# Exploring an antibody Fv interface with a Hymenobacteraceae acyltransferase

The target is an acyltransferase from Hymenobacteraceae.

Target sequence: MKIIEPATTEQFEQYYRLRYQALREPWGQPEGSERLDDDASAIHAMLMNDAGEAVGVCRLHLNTLQEGQLRLMGIRKDQQGKQLGNKLIRYLEERARALGAERMTLEARDYAVNFYRRNGYEVVEKTYLLFGSIQHYRMAKQL

Starting Fv, numbered sequentially along the heavy (H:) and light (L:) chains: VH: QVQLQESGPGLVKPSQTLSLTCSFSGFSLIDRNGIWGWIRQPSGKGLEWLAYIFNEEFLYYNPSLKSRLTISKDTSKNQVSLKITSVTAADTAVYFCARREGRFLAYWGQGTLVTVSS VL: DIQMTQSTSSLSASVGDRVTITCRASQRINNRLAWYQQKPGKAVKLLIYYASNLQSGVPSRFSGSGSGTDYTLTISSLQQEDFATYFCQQFSSSLVTFGQGTKLEIK

In silico complex, binder last:
Amino acid sequence: MKIIEPATTEQFEQYYRLRYQALREPWGQPEGSERLDDDASAIHAMLMNDAGEAVGVCRLHLNTLQEGQLRLMGIRKDQQGKQLGNKLIRYLEERARALGAERMTLEARDYAVNFYRRNGYEVVEKTYLLFGSIQHYRMAKQL
Amino acid sequence: QVQLQESGPGLVKPSQTLSLTCSFSGFSLIDRNGIWGWIRQPSGKGLEWLAYIFNEEFLYYNPSLKSRLTISKDTSKNQVSLKITSVTAADTAVYFCARREGRFLAYWGQGTLVTVSS
Amino acid sequence: DIQMTQSTSSLSASVGDRVTITCRASQRINNRLAWYQQKPGKAVKLLIYYASNLQSGVPSRFSGSGSGTDYTLTISSLQQEDFATYFCQQFSSSLVTFGQGTKLEIK
Repeated sequence: MKIIEPATTEQFEQYYRLRYQALREPWGQPEGSERLDDDASAIHAMLMNDAGEAVGVCRLHLNTLQEGQLRLMGIRKDQQGKQLGNKLIRYLEERARALGAERMTLEARDYAVNFYRRNGYEVVEKTYLLFGSIQHYRMAKQL
Repeated sequence: QVQLQESGPGLVKPSQTLSLTCSFSGFSLIDRNGIWGWIRQPSGKGLEWLAYIFNEEFLYYNPSLKSRLTISKDTSKNQVSLKITSVTAADTAVYFCARREGRFLAYWGQGTLVTVSS
Repeated sequence: DIQMTQSTSSLSASVGDRVTITCRASQRINNRLAWYQQKPGKAVKLLIYYASNLQSGVPSRFSGSGSGTDYTLTISSLQQEDFATYFCQQFSSSLVTFGQGTKLEIK
């Protein structure tokens, strides 16, 4: 498996399709809800299998010169439970270090908190409720 | 190899806008999504940081000069630009562009002298 | 603001000498310090990052040391091409500040 940063129209189509399927569609959200206004300012990572299919997505942006933020981690349904999210986290953590970040933060969905703990993140605070149902927690890690 | 080259007007009259351009080459497609900055050095004085840019939504200015500075980046042209409005003699300096790697300035241009004079 | 002070503005030395240039921060910076070499008309060159790490392509006669607020750049055996001005820079805070520079002149 290989991680790329999407660059072509076709690569971004795969990227956003997987983001929608993993993070929006199961909660009945409309097509287009997977796109964020600040996506143009983020670094996007896509995990590709040997067949050239996207199996994982995540994005990184900088909150400050010292702090990065991971958002919108999504793993293709048939590939879940295989620790593929760890690969995306390590890639984007290294990318953040190369940009000068000393720490990483994220907003974890309640069911993903233990996954991020295994990756060295600690809960900082309870934050917001997405779609009226998904509790989020701010988590952080020193890089 | 990696190269940065500044270009500027050489001479600017007081109250005008100073415009600078940095052309860069030798960076990969991914590495062009990096942080560039501008630094200046008045004659016989130390270095003064002016601005950093990653993109239009992530940019930083030296607070003492913030109201007069505009930084921009055009990755399709491999260029970073800086504008300084309402210049005075205090803006006379050699102007450098630089590429940030991690948290330090790994690559610099040769600098371009700008003189503000009537 | 973290102020960086290089107390010596000019230093004279001969080829072969061991030279030490100092830099002091107004508060602790935890090794978040870089050293640069500046020659007239040439691109500024990064020498040392994180106080002691030698940048690729920099001769091994250059070294950095220090901790807390006090940092040094050492040239173990001065060469003709080392005639230059040397600046330290802190990157502990988001505000970038430099030392005033130390000009190394050949006797």

Every structure here is computed, and every verdict on binding comes from a prediction about the interface rather than a measurement.

## Mutant 1

R to I at position H:32, F to L at position H:58 and R to L at position H:100: a far worse predicted binder. The complex cannot be modelled reliably, so we have only the old contacts to read.

In the starting design, H:F58 of CDR-H2 lies against target L62, T64 and L65. H:R32 has no consistent partner on the target, and H:R100 only grazes target L65, L99 and G100. Losing the broad aromatic face at H:58 is a plausible cause, but the substitutions cannot be separated. The starting Fv remains the working design.

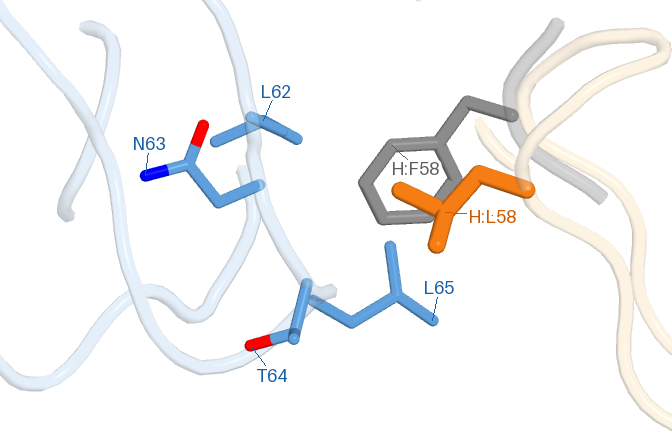
F to L at position H:58, with the old side chain in gray, the new one in orange and target L62, N63, T64 and L65 in blue. Here and below, any dashes link polar atoms that lie close in one sampled model; the text goes by what most predictions agree on, which may be fewer bonds.

## Mutant 2

With L to Y at position H:29, E to P at position H:56 and Y to V at position H:60, the predicted interaction benefits. In CDR-H1, H:Y29 reaches target A7, where the leucine makes no lasting contact. In CDR-H2, H:V60 rests on target L65 as the tyrosine does, so a small aliphatic group can maintain that contact. Neither residue at H:56 engages the target consistently, and neighbouring H:E57 loses its hydrogen bond to target S41.

The new ring may add buried surface and the proline may stiffen its loop, though neither can be credited alone. All three substitutions enter the working design.

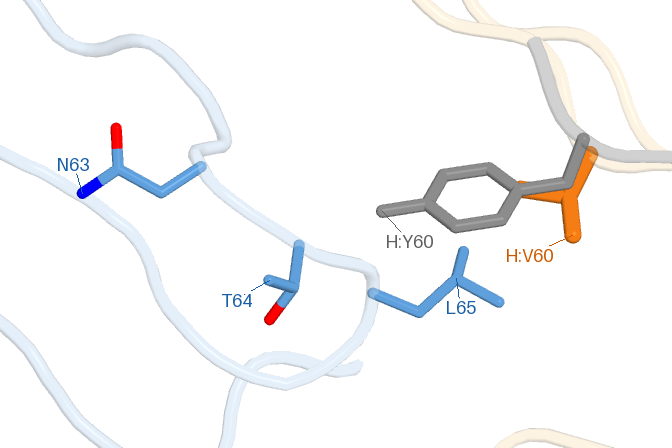
Y to V at position H:60, beside target N63, T64 and L65.

## Mutant 3

Changing I to H at position H:30 is predicted to hurt binding. H:I30, in CDR-H1, sits against target E5 and R95, and its backbone hydrogen-bonds to that arginine. Histidine retains only a glancing contact with target R95.

Charged side chains have nonpolar stems, and isoleucine probably fits against these better than a flat, polar imidazole does. We keep H:I30.

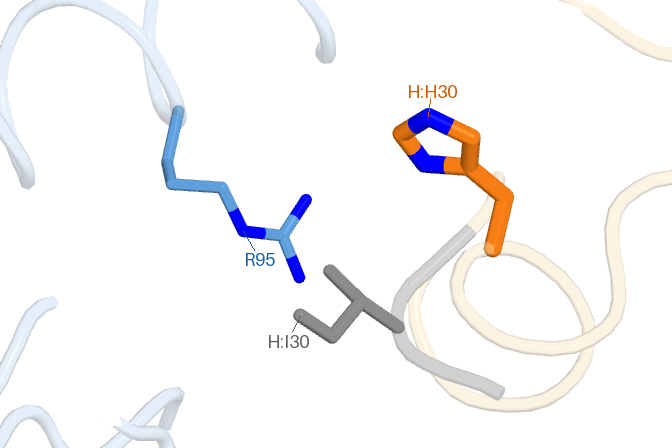
I to H at position H:30, near target R95, with the old binder superimposed on the new pose.

## Mutant 4

If we introduce R to K at position H:100, what we see is looser predicted binding. This CDR-H3 arginine only skims target L65, L99 and G100, whereas lysine donates a hydrogen bond to the backbone of target L99.

That looks like a gain, so the contacts do not explain the result. The working design retains arginine.

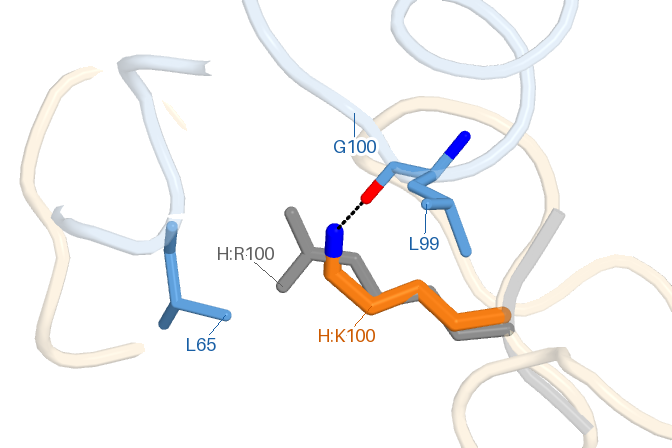
R to K at position H:100, with target L65, L99 and G100.

## Mutant 5

I to N at position H:30, F to W at position H:58 and R to K at position H:103: a much worse binder by prediction. No trustworthy model of the complex emerges.

Each heavy-chain CDR has a contact residue altered. H:I30 normally lies on target E5 and R95, and H:F58 on target L62, T64 and L65, while H:R103 meets target G100 and forms a salt bridge with target E102. Asparagine adds polarity, tryptophan adds bulk, and lysine keeps the charge without the flat guanidinium group. Any of these could matter, and none is carried forward.

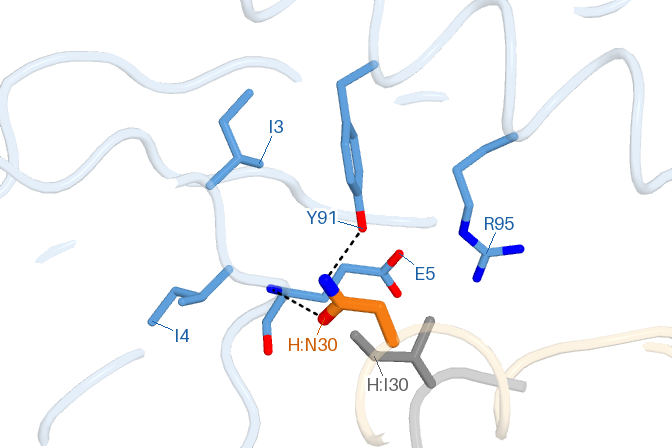
I to N at position H:30, with target I3, I4, E5, Y91 and R95.

## Mutant 6

With G to N at position H:102, the modelled interaction suffers badly. In the working design, this CDR-H3 glycine hydrogen-bonds main chain to main chain with target A98 and G100, at the end of a helix. The mutant cannot be placed on the target with any certainty.

Glycine's small size and conformational freedom probably make that close approach easier, although we cannot see exactly what asparagine disturbs. H:G102 stays.

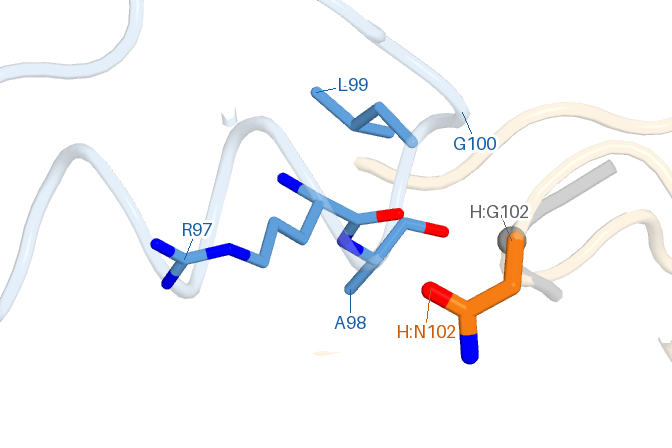
G to N at position H:102, alongside target R97, A98, L99 and G100.

## Mutant 7

The change from Y to T at position H:52 is expected to hurt binding severely. H:Y52, in CDR-H2, leans on target L65, and with threonine there is no dependable bound arrangement to inspect.

H:Y52, H:F58 and H:V60 all gather around the same target leucine. Threonine may be too short and polar to complete that hydrophobic cluster or support the loop around it. We keep the tyrosine.

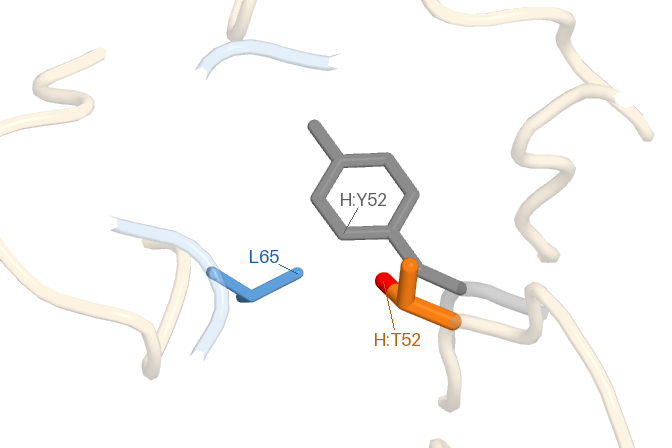
Y to T at position H:52, next to target L65.

## Mutant 8

If we introduce N to D at position H:33, V to M at position H:60 and R to N at position H:103, we see far looser predicted binding. The new complex is too uncertain to interpret.

In the working design, H:N33 brushes target I43, R95 and L99, H:V60 contacts target L65, and H:R103 pairs with target E102. Neutral asparagine cannot replace that salt bridge, but the added acid at H:33 or the longer side chain at H:60 could also contribute. The working design is unchanged.

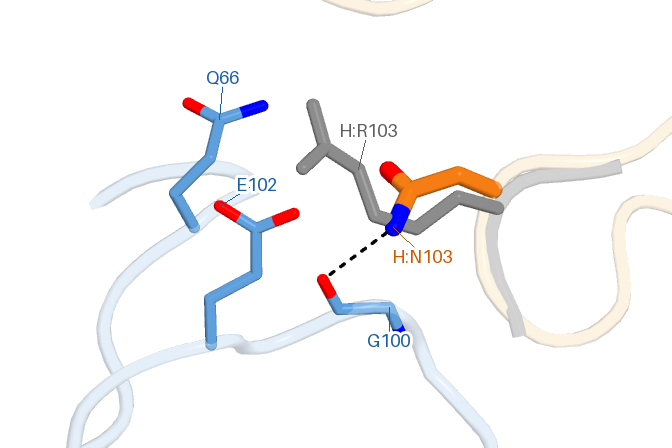
R to N at position H:103, with target Q66, G100 and E102.

## Mutant 9

N to K at position H:33: a far better predicted binder. Where the CDR-H1 asparagine makes only marginal contact with target I43, R95 and L99, lysine forms a salt bridge with target E5. H:Y29 also extends its packing onto target E5 and P6.

There are apparent costs, since the lysine comes close to the positive charge of target R95 and L:R32 loses its salt bridge to target E102. The new ion pair and the better seating of CDR-H1 seem to outweigh them. H:K33 joins the working design.

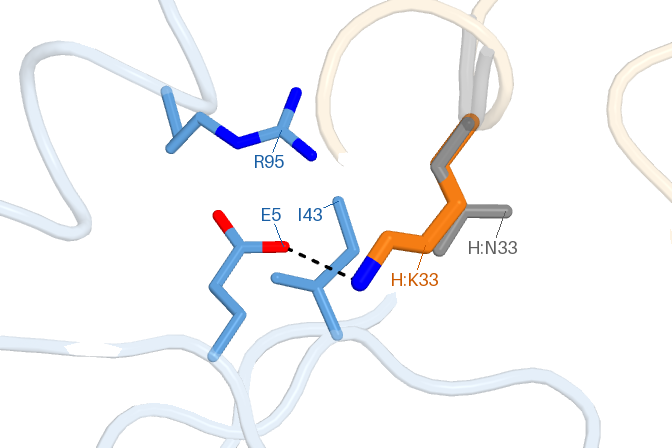
N to K at position H:33, among target E5, I43 and R95.

## Mutant 10

With Y to N at position H:29, the computed interaction suffers greatly. The tyrosine now lies along target E5, P6 and A7 and hydrogen-bonds to the backbone of target P6. Asparagine holds no persistent contact with the target.

Aromatic rings pack well against proline, and asparagine, although able to form hydrogen bonds, probably lacks the reach and surface for this loop. H:Y29 is retained.

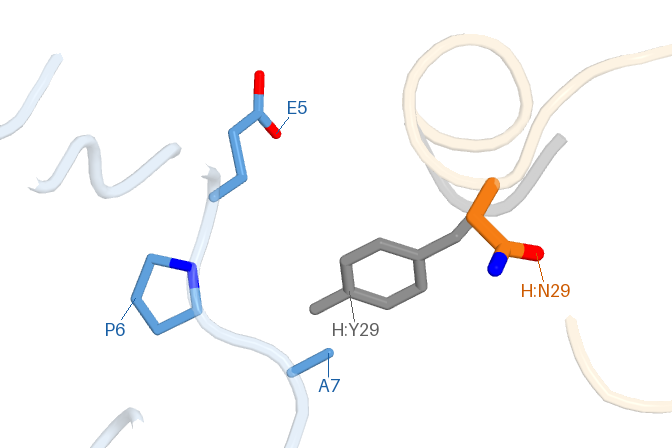
Y to N at position H:29, beside target E5, P6 and A7.

## Mutant 11

Changing Y to L at position H:29, F to M at position H:58 and R to H at position H:100 is predicted to hurt binding heavily. The Fv finds no convincing placement.

This mutant removes both the ring along target E5, P6 and A7 and the ring on target L62, T64 and L65, and it replaces the lightly contacting H:R100. Hydrophobicity alone may not replace aromatic shape, but even lysine at H:100 is unfavourable, so the blame cannot be assigned. We take none of these forward.

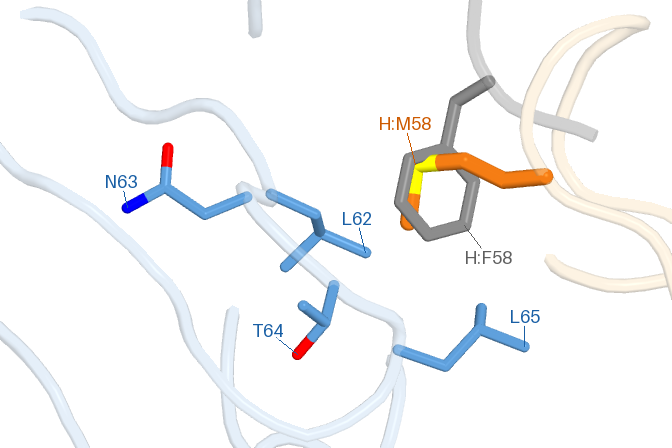
F to M at position H:58, with target L62, N63, T64 and L65.

## Mutant 12

If we introduce Y to R at position H:29, we can expect looser binding. Arginine still reaches target A7, but gives up the packing on target E5 and P6 and the backbone hydrogen bond. H:K33 is no longer close to the like charge of target R95, though any relief appears insufficient.

The setback is smaller than with asparagine, suggesting that length preserves some contact while tyrosine's ring and hydroxyl fit the loop more fully. Tyrosine stays.

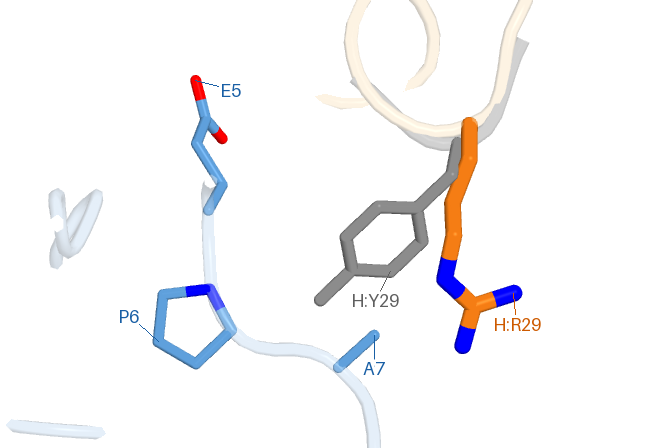
Y to R at position H:29, near target E5, P6 and A7.

## Mutant 13

Y to I at position H:52, R to W at position H:100 and G to R at position H:102: a far worse binder in the prediction. Several contacts nevertheless look attractive. H:I52 settles against target L65, which the tyrosine only grazes in the current working design. H:R102 keeps the main-chain hydrogen bond to target A98, lies against target R97 and A98, and forms a salt bridge with target E94. L:R32 regains its pairing with target E102.

Against that, H:W100 loses the arginine's light contacts, and H:Y29 slips off target E5. These losses do not readily explain so large a drop, though strain from the bulkier CDR-H3 is a possibility. The working design stands.

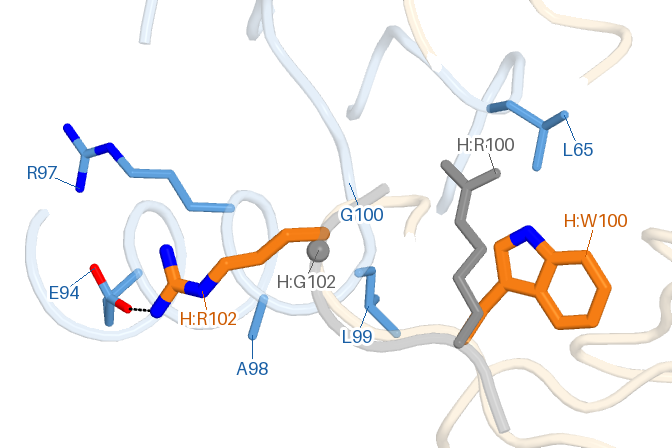
G to R at position H:102 and R to W at position H:100, with target L65, E94, R97, A98, L99 and G100.

## Mutant 14

With Y to H at position H:29, E to G at position H:57 and R to L at position H:100, the predicted interaction suffers sharply. The bound geometry is left unresolved.

The substitutions put at risk the hold of H:Y29 on target E5, P6 and A7, the contact of H:E57 with target S41, and the faint contacts of H:R100. Both H:29 and H:100 are sensitive to single substitutions, and glycine could loosen CDR-H2, so there is no single suspect. Nothing is adopted.

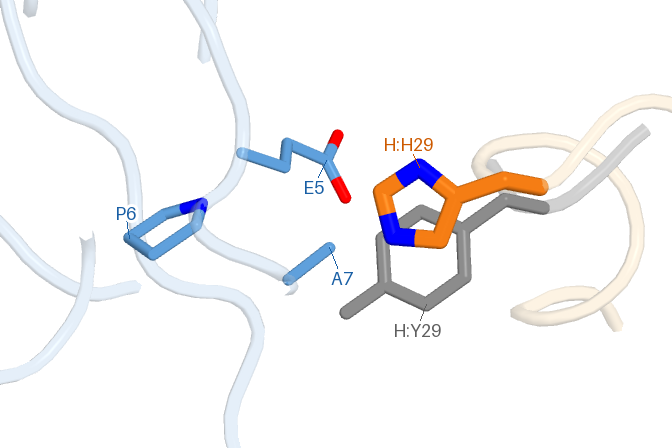
Y to H at position H:29, alongside target E5, P6 and A7.

## Mutant 15

The change from E to R at position H:57 is predicted to help binding. Glutamate simply rests against target S41. Arginine keeps that contact, extends along target D38 and hydrogen-bonds to the backbone of target D37.

This target loop is acidic, so exchanging a negative side chain for a longer, positive one probably improves the electrostatic match, even though no salt bridge appears. H:R57 enters the working design.

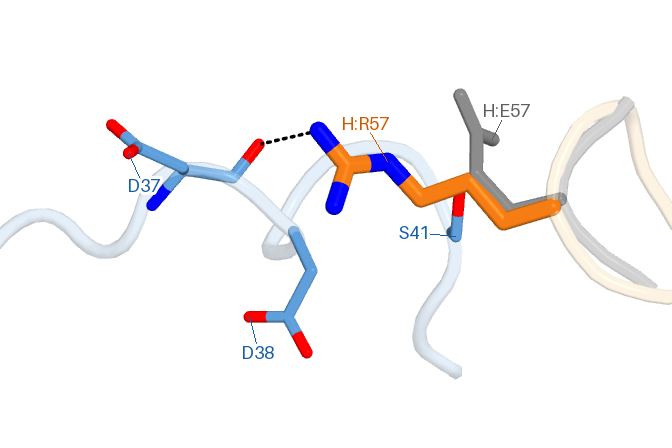
E to R at position H:57, with target D37, D38 and S41.

## The final design and what the target wants

Mutant 15 is the best design overall, with a confidently modelled interface and far better predicted binding than the start. It carries L to Y at position H:29, N to K at position H:33, E to P at position H:56, E to R at position H:57 and Y to V at position H:60.

Final sequence: VH: QVQLQESGPGLVKPSQTLSLTCSFSGFSYIDRKGIWGWIRQPSGKGLEWLAYIFNPRFLVYNPSLKSRLTISKDTSKNQVSLKITSVTAADTAVYFCARREGRFLAYWGQGTLVTVSS VL: DIQMTQSTSSLSASVGDRVTITCRASQRINNRLAWYQQKPGKAVKLLIYYASNLQSGVPSRFSGSGSGTDYTLTISSLQQEDFATYFCQQFSSSLVTFGQGTKLEIK

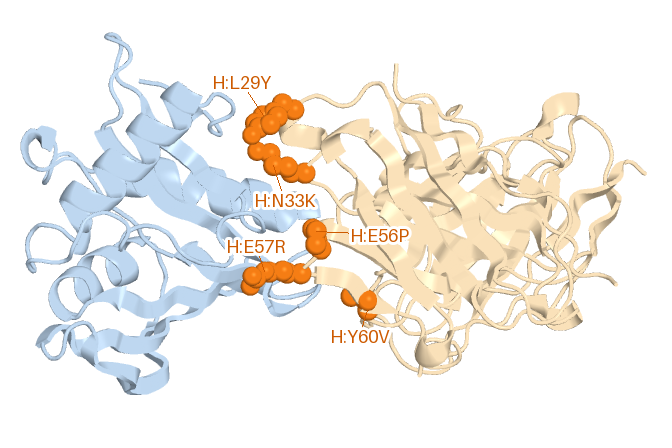
The whole final complex, with the target in pale blue, the binder in pale orange and the side chains that differ from the start as orange spheres.

The predictions favor hydrophobic cover over target I43, L62, L65 and L99, supplied by aromatic H:Y52, H:F54 and H:F58 and aliphatic H:I35 and H:V60. They also favor tyrosine at H:29 along target E5, P6 and A7, and isoleucine at H:30 against target E5 and R95.

Around these contacts, they favor long, positive side chains facing the target's acids: H:K33 at target E5, H:R57 at target D37 and D38, and H:R103 and L:R32, which both pair with target E102 in the final model. Hydrogen bonds from H:G102 and H:N55 to the backbone of target A98 and S41, respectively, complete the interface. The roles of H:I35, H:F54, H:N55 and L:R32 rest on modelled contacts alone, while H:56, H:58, H:60 and H:103 are varied only in combination.

The predictions argue against polar replacements at H:30 and H:52, giving up the tyrosine at H:29, enlarging H:G102, and replacing H:R100, however slight its contacts look. An added hydrogen bond or salt bridge is not enough by itself: the favored designs gain contacts while keeping the existing packing intact.